# Questions for a Binder: What One Target Surface Asks For

Our target is a DUF306 domain-containing protein from Sphingomonadales; the sequence here may be only one domain of it.

Target sequence: MAQTAPTHELVGSDWRITSIDGEAPAAPDKARLSFESGRLSANLGCNAMSGPWRIEKTRLIAGPLMQTKMFCTGPVGEQEMAASALLVAGPAVERNGNRLTLRSSGHSAELERIEETGNGN

The site combines target strand residues, including R39, L65, M66, Q67 and T68, with helix residues V88 and A89 and loop residues such as P52, P64, K69 and S105. It offers greasy patches, exposed backbone and two positive charges, R39 and K69.

The binder is a 63-residue miniprotein.

Starting design: RFKFTFSITFENGQYYLSLEIKDDDGKSYYVTKRLEEEELTDEKIYEKKMELVEFFLKEYFKQ

Folding the sequences together gives this model.
Amino acid sequence: MAQTAPTHELVGSDWRITSIDGEAPAAPDKARLSFESGRLSANLGCNAMSGPWRIEKTRLIAGPLMQTKMFCTGPVGEQEMAASALLVAGPAVERNGNRLTLRSSGHSAELERIEETGNGN
Amino acid sequence: RFKFTFSITFENGQYYLSLEIKDDDGKSYYVTKRLEEEELTDEKIYEKKMELVEFFLKEYFKQ
């Protein structure tokens, strides 16, 4: 059973994006979402996105969401638009251990937790 | 110094207010928020446009 993830449980966590709208990221090594106190940050390989965030009940409330707008070749650009739309739409959040799922009516993402080397020492 | 362009879009049953910004160096930025149903009046949209500009300026000069 999927669990809700209140704000304090996500602060300080970093996540690799493994799926956007059912497709793998075009730049998997760069596709990340990070939660810090009062600020989330996301990147799919081209432009960075960031903004304030909180969890309200089972939804991620983010925005205003600011991003740079460099021209991005190939599917990275489409995936950035999907990720931005997902994050500002107030998506439902489901966490199952080291997996996180975000869903809105038009977009979805699946993520896996990133663990830093030496962090457990 | 900045060129501001606003747009409102409708996607998947929700409205969004977006601000595109171009600075004097030619760099572009984009700021987006979802508009709640009660924010769809002309007065509220004006307020939210100003809030987006203020948010951008704070982030841009945050050094």

Its third strand, residues 28 to 34, pairs with the target's backbone around L65 to K69. Its helix brings L52, F55, F56 and E59 to the same face. Every structure here is a computed model, and whether a substitution helps, hurts or does nothing for binding is likewise a computational judgment, not a measurement.

## 1. F55V

Problem: F55 sits on the binder's helix. Does F55V disrupt the binder's association with the target?

Solution: Yes, predicted association is plainly disrupted, so the starting design remains the best design so far. F55 packs against the target's P52 and P64; V55 reaches only P64. The likely reason is size: valine is too small to cover both prolines.

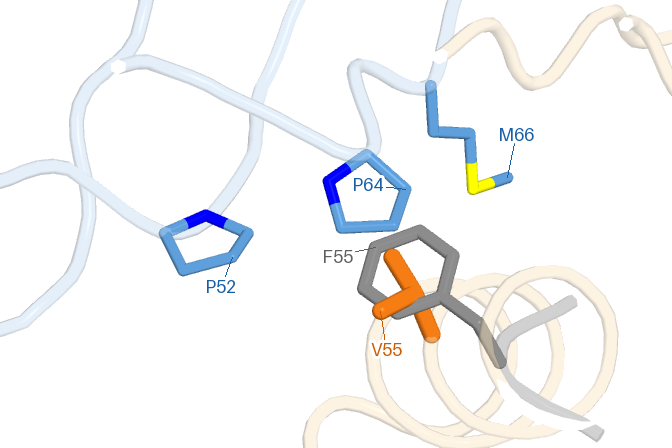
F55V beside target residues P52, P64 and M66, with the old side chain gray, the new one orange and the target blue. Dashes in these pictures mark polar contacts in a single prediction; the text goes by what most predictions agree on, which may be fewer bonds.

## 2. Y29K, K33F and E59D

Problem: Two strand residues and one helix residue change together. In the computational model, do Y29K, K33F and E59D tighten or loosen the complex?

Solution: They loosen it, by a large margin, and none is kept. In the best design so far, Y29 packs on the target's M66 and T68, K33 on P64, and E59 pairs with R39. The model finds no reliable placement for the variant, so its contacts can't be compared, nor the blame divided.

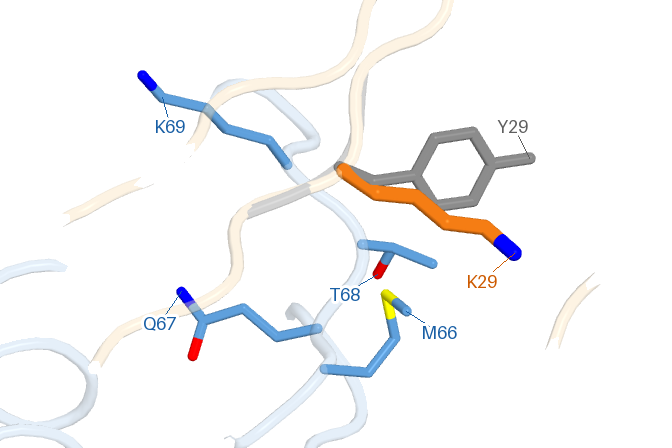
Y29K from this step, drawn with target residues M66, Q67, T68 and K69.

## 3. Y16V, V31Q and F55I

Problem: Three nonpolar or aromatic binder residues change at once. What is the expected affinity change for the Y16V, V31Q, F55I variant?

Solution: A large decrease; the starting design still leads. There, Y16 packs on the target's V88, V31 on M66, and F55 on P52 and P64. Again the modelled pose is too uncertain to read. One suspicion is that polar glutamine suits greasy M66 poorly, but this trio can't isolate it.

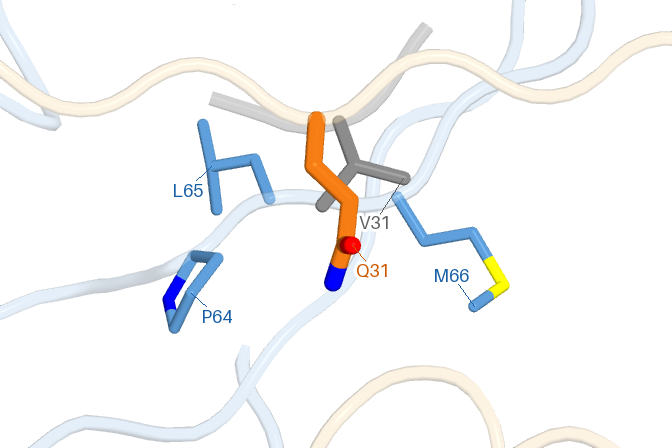
V31Q from this step, drawn with target residues P64, L65 and M66.

## 4. E20D, Y30I and F56V

Problem: Two strand positions and one on the helix are altered. Are E20D, Y30I and F56V something I'd regret ordering, binding-wise?

Solution: Not really; predicted binding is about the same, and the starting design is retained. D20 gains a salt bridge with the target's K69, and I30 keeps its backbone pairing with Q67. Against that, V56 loses F56's contact with M66, and T32 loses V88. Gains and losses may offset each other, though the group can't prove it.

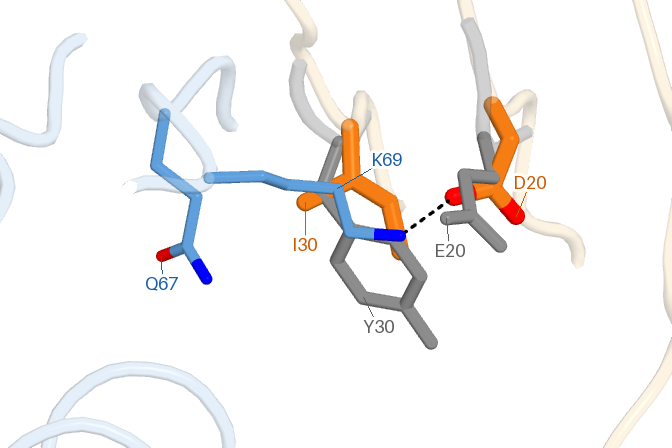
Y30I and E20D beside target residues Q67 and K69.

## 5. F56K

Problem: Now the helix's F56 is changed alone. Does F56K disrupt the binder's association with the target?

Solution: Yes, the predicted disruption is large, and F56 stays. The phenylalanine packs on the target's M66; with lysine, the model no longer offers a trustworthy pose. A charged side chain is probably a poor partner for that nonpolar methionine.

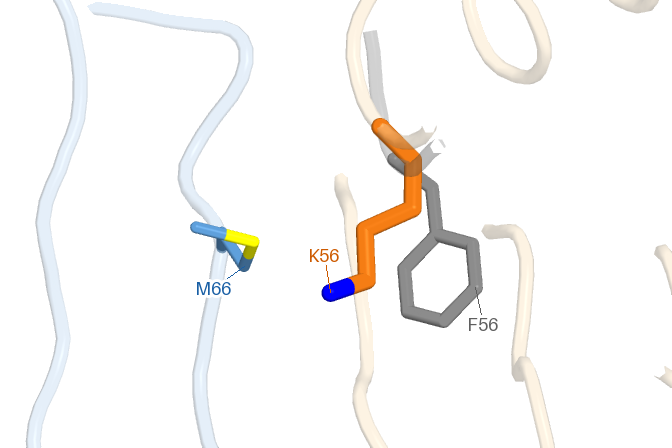
F56K beside target residue M66.

## 6. N12V, F56Y and K62E

Problem: One loop residue and two helix residues change. In the computational model, do N12V, F56Y and K62E tighten or loosen the complex?

Solution: They loosen it greatly, and the starting design is unchanged. N12's backbone hydrogen bond to the target's S105 gives way to V12 packing on S105 and G106. Y56 still packs on M66, while E62 removes a positive charge near R39 without making a steady contact of its own. T32 also loses V88. These contacts don't single out a culprit.

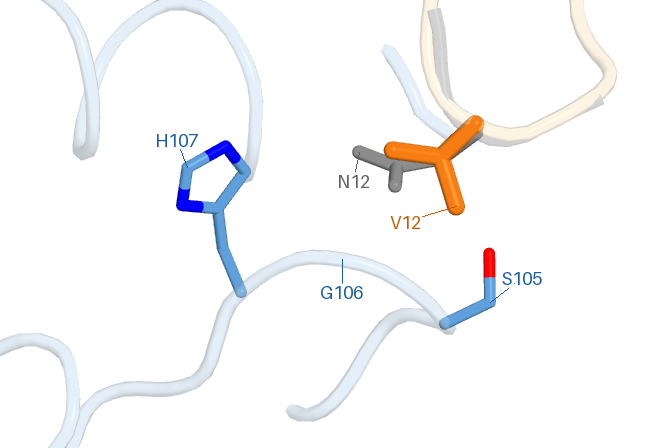
N12V from this step, drawn with target residues S105, G106 and H107.

## 7. E11R, Y29K and E59D

Problem: Here are Y29K and E59D again, now with E11R on the first strand. What is the expected affinity change?

Solution: A large decrease, so all three are set aside. R11 gains a hydrogen bond to the target's H107, but K29 keeps M66 and loses T68, while D59 keeps M66 and loses the salt bridge with R39. Aspartate's shorter side chain may explain that lost bridge; the overall result belongs to the group.

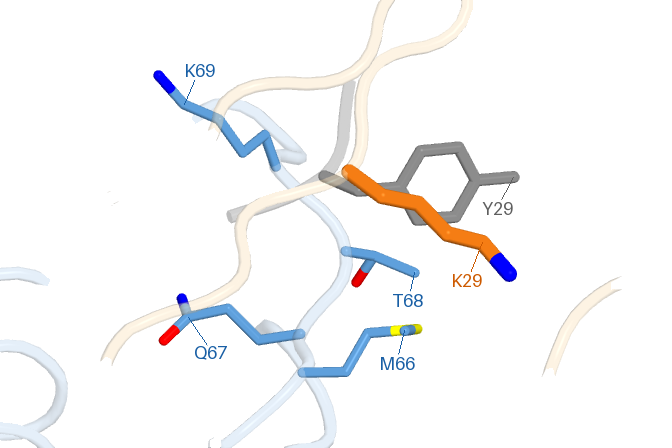
Y29K from this step, drawn with target residues M66, Q67, T68 and K69.

## 8. N12K

Problem: The loop residue N12 is now tested by itself. Is N12K something I'd regret ordering, binding-wise?

Solution: Probably; predicted binding gets plainly worse, and N12 is retained. Its backbone hydrogen bond to the target's S105 disappears, leaving K12 packed on G106. T32 also loses its contact with V88. The lost hydrogen bond is a plausible cause.

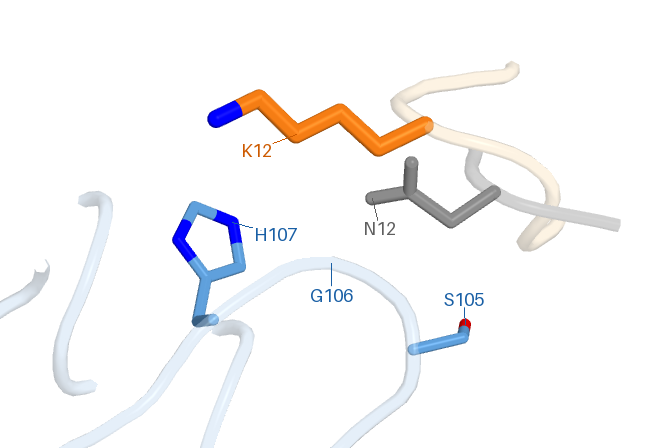
N12K beside target residues S105, G106 and H107.

## 9. D42P

Problem: D42 lies on the helix. Does D42P disrupt the binder's association with the target?

Solution: No, predicted association is essentially unaffected, and the starting design carries on. Neither D42 nor P42 makes a steady contact with the target, which fits the flat result.

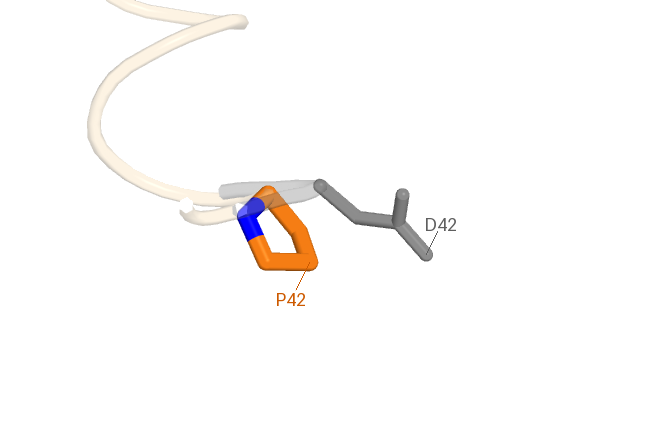
D42P, where no target residue is close enough to be drawn.

## 10. V31A, R34K and E59Q

Problem: Two residues on the third strand and one on the helix change. In the computational model, do V31A, R34K and E59Q tighten or loosen the complex?

Solution: They loosen it by a large margin, and the starting design holds its place. A31 makes only slight contact with the target's L65 and M66. K34 packs on A89 but lacks R34's hydrogen bond to that residue's backbone. Q59 keeps M66 but, being neutral, cannot form a salt bridge with R39. The losses arrive together, so their shares are unknown.

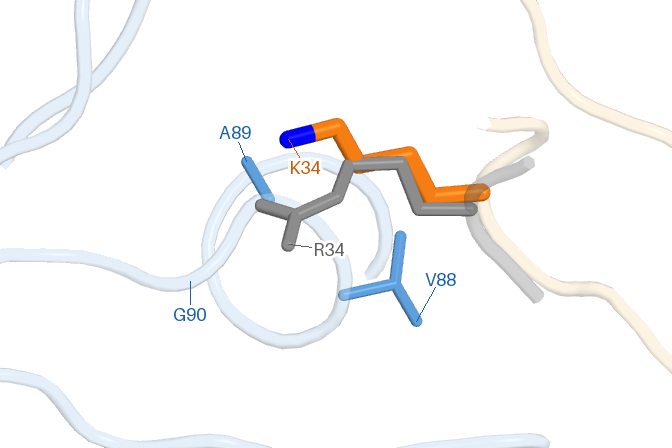
R34K from this step, drawn with target residues V88, A89 and G90.

## 11. S28D, V31M and K62Q

Problem: What is the expected affinity change when S28D, V31M and K62Q are made together?

Solution: A plain decrease; none is carried forward. D28 keeps the backbone pairing with the target's K69 but shows no salt bridge. M31 packs on both P64 and M66, and Q62 removes the like charge near R39. Nothing in these contacts explains the decline.

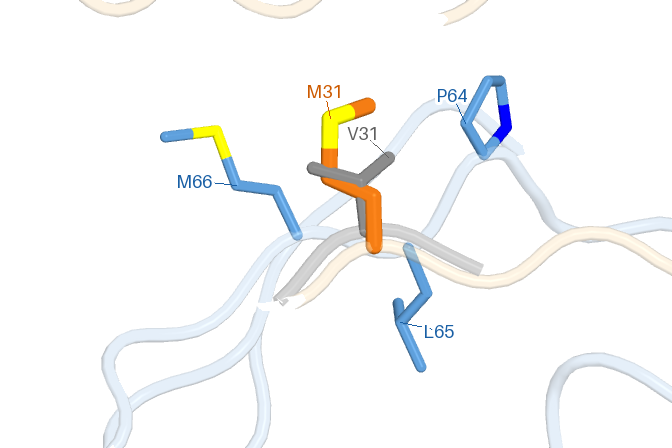
V31M from this step, drawn with target residues P64, L65 and M66.

## 12. Y16W, F56W and K62T

Problem: Two aromatic residues become tryptophan, and a helix lysine becomes threonine. Are Y16W, F56W and K62T something I'd regret ordering, binding-wise?

Solution: Probably; predicted binding gets far worse, and the starting design remains in front. Y16 had packed on the target's V88 and F56 on M66, but the new pose is too uncertain to compare. Tryptophan's bulk may fit badly at one or both positions; the trio doesn't say which.

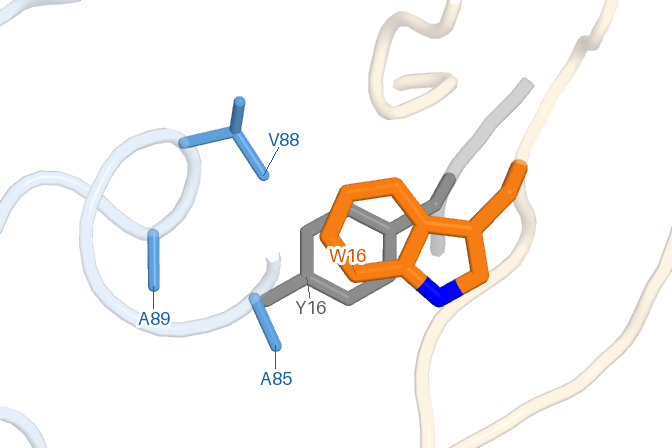
Y16W from this step, drawn with target residues A85, V88 and A89.

## 13. N12I, Y16N and T32V

Problem: A loop residue and two strand residues change. Do N12I, Y16N and T32V disrupt the binder's association with the target?

Solution: No, predicted association stays about the same, and the starting design is kept. I12 packs on the target's S105 in place of the backbone hydrogen bond. N16 only grazes V88, yet Q14 now packs on A89. V32 preserves both the backbone pairing with L65 and the contact with V88. The new contacts may compensate for the weakened ones.

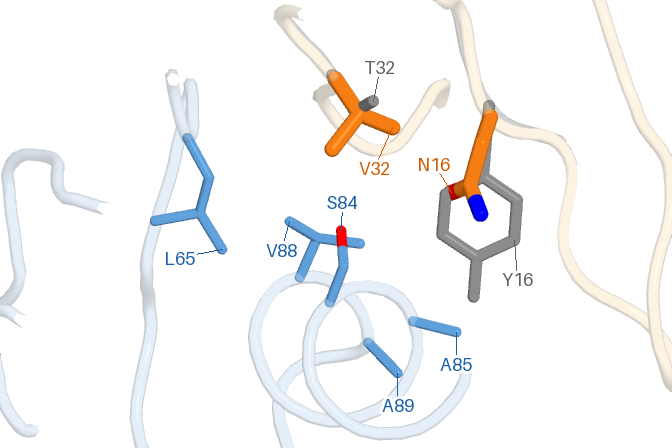
T32V and Y16N beside target residues L65, S84, A85, V88 and A89.

## 14. F56L

Problem: F56 is again changed alone, this time to another nonpolar residue. In the computational model, does F56L tighten or loosen the complex?

Solution: It loosens the complex greatly, so F56 stays. L56 has no steady contact with the target, where F56 packed on M66, and T32 loses V88. Losing the aromatic ring probably matters, though V56 in step 4 lost the same contact without a net penalty, in the company of two other substitutions.

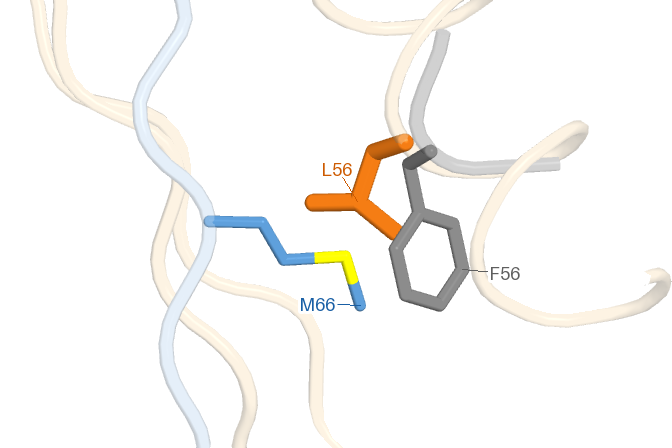
F56L beside target residue M66.

## 15. E11L, R34F and L52Y

Problem: What is the expected affinity change for the E11L, R34F, L52Y variant?

Solution: A large decrease, and the starting design is still the reference. F34 packs on the target's A89 and G90 but cannot replace R34's side-chain hydrogen bond to the backbone of A89. Y52 still packs on P64, and L11 makes no steady contact. The contacts alone don't account for so large a drop.

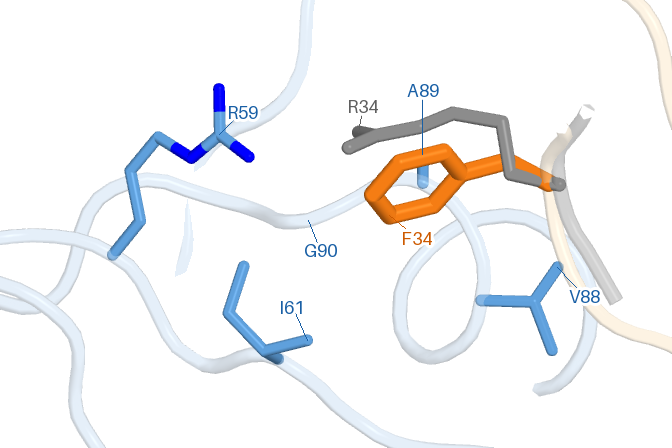
R34F from this step, drawn with target residues R59, I61, V88, A89 and G90.

## 16. Y16F, E20D and S28E

Problem: Three strand positions change together. Are Y16F, E20D and S28E something I'd regret ordering, binding-wise?

Solution: No, they plainly improve predicted binding, and all three are carried into a new best design so far. F16 packs on the target's V88 and A89, while D20 and E28 both form salt bridges with K69. Q14 gains a hydrogen bond to the backbone of A89, as R34 loses its own. Added negative charge near K69 is a likely help, but the three substitutions share the credit.

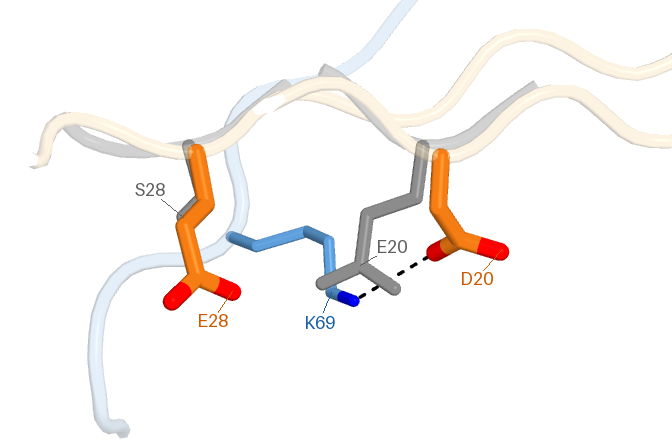
S28E and E20D beside target residue K69.

## 17. Y30E

Problem: On that updated design, Y30 is changed alone. Does Y30E disrupt the binder's association with the target?

Solution: No, predicted association is plainly promoted, and Y30E joins the best design so far. E30 keeps the backbone pairing with the target's Q67, adds a hydrogen bond to Q67, and forms a salt bridge with K69. E28 gives up its own salt bridge but keeps its backbone pairing. Opposite charges probably make glutamate a better neighbor for K69 than tyrosine.

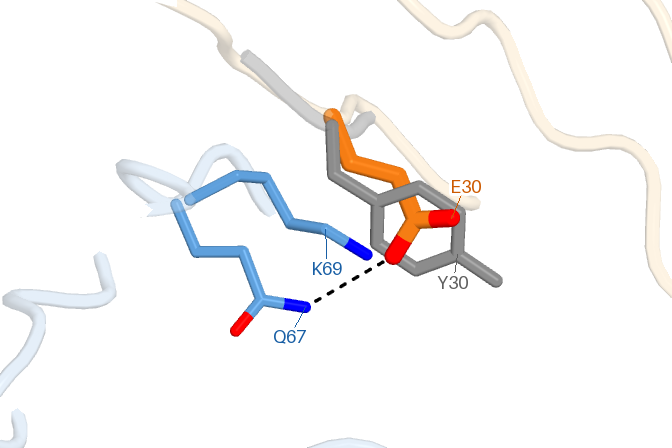
Y30E beside target residues Q67 and K69.

## 18. E28Q, F55M and E59D

Problem: In the computational model, do E28Q, F55M and E59D tighten or loosen the updated complex?

Solution: They loosen it plainly, and the design from step 17 is retained. Q28 keeps its backbone pairing with the target's K69, and D59 this time keeps both R39 and M66. M55, however, holds P64 and loses P52. That loss may contribute, but the group leaves it unproven.

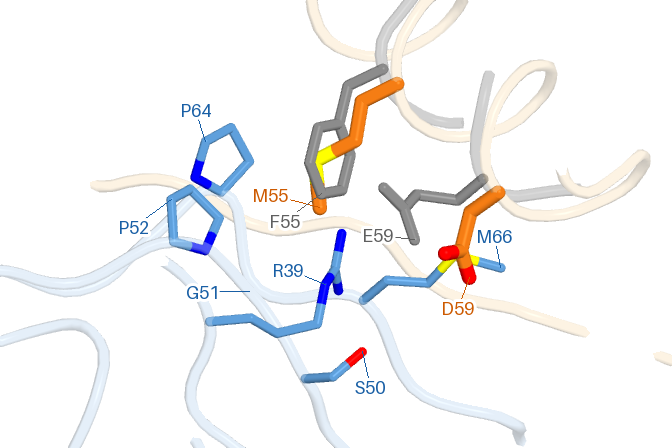
F55M and E59D beside target residues R39, S50, G51, P52, P64 and M66.

## 19. K33E

Problem: K33 lies on the third strand, at the margin of the interface. What is the expected affinity change for the K33E variant?

Solution: None to speak of, so K33 stays. K33 makes only slight contact with the target's P64, and E33 packs on it somewhat more. That small gain seems to count for little.

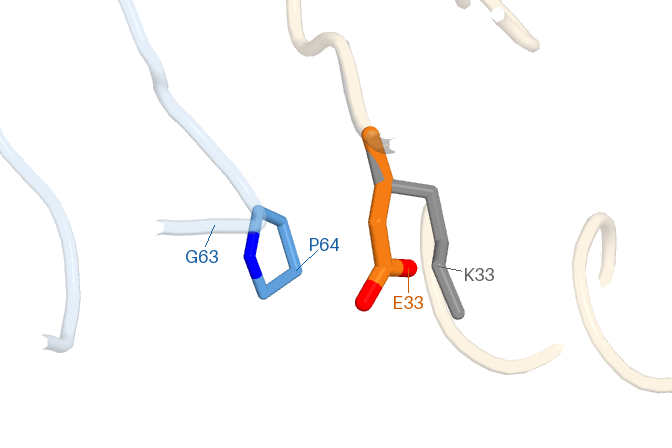
K33E beside target residues G63 and P64.

## The design that remains

The overall best is the step 17 design, which carries Y16F, E20D, S28E and Y30E. It is predicted to bind far better than the starting design.

Final design: RFKFTFSITFENGQYFLSLDIKDDDGKEYEVTKRLEEEELTDEKIYEKKMELVEFFLKEYFKQ

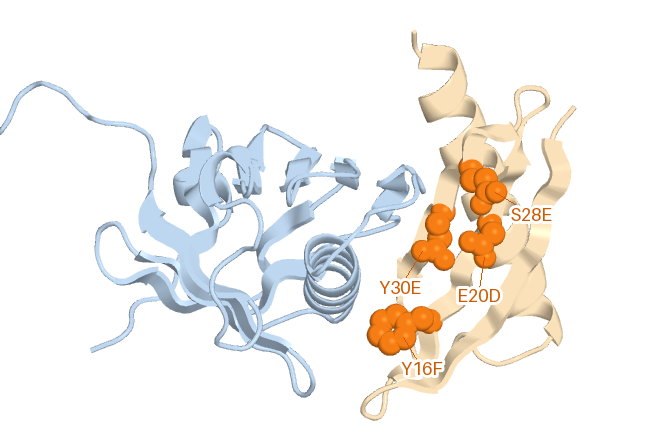
The whole final complex, with the target pale blue, the binder pale orange and the side chains that differ from the start shown as orange spheres.

## What this target wants from a binder

Near the target's K69, the predictions favor negative charge. Y30E is the clearest case, since it helps alone; E20D and S28E help only as part of a group, and S28D sits in a group that fails.

Against M66, they favor phenylalanine at position 56. Lysine and leucine each fail there alone, and although valine breaks even in one group, that is thin support for replacing the ring. Y29 and V31 also cover M66, but their substitutions are never tested alone.

Against P52 and P64, F55 looks worth keeping: valine is worse alone, and isoleucine and methionine appear only in groups that decline. By V88 and A89, F16 belongs to a successful group, so a broad nonpolar side chain is reasonable but not proven.

At the S105 loop, N12 is safer than lysine. Isoleucine breaks even in company, while valine falls in a failing group. An acid at position 59 makes sense opposite R39, though its replacements never stand alone. Positions 33 and 42 tolerate the single changes tried, K33E and D42P.

What should you avoid? Above all, putting lysine at position 56 or trimming the aromatic residues that cover M66 and the prolines. And when several substitutions fail together, resist convicting any one of them.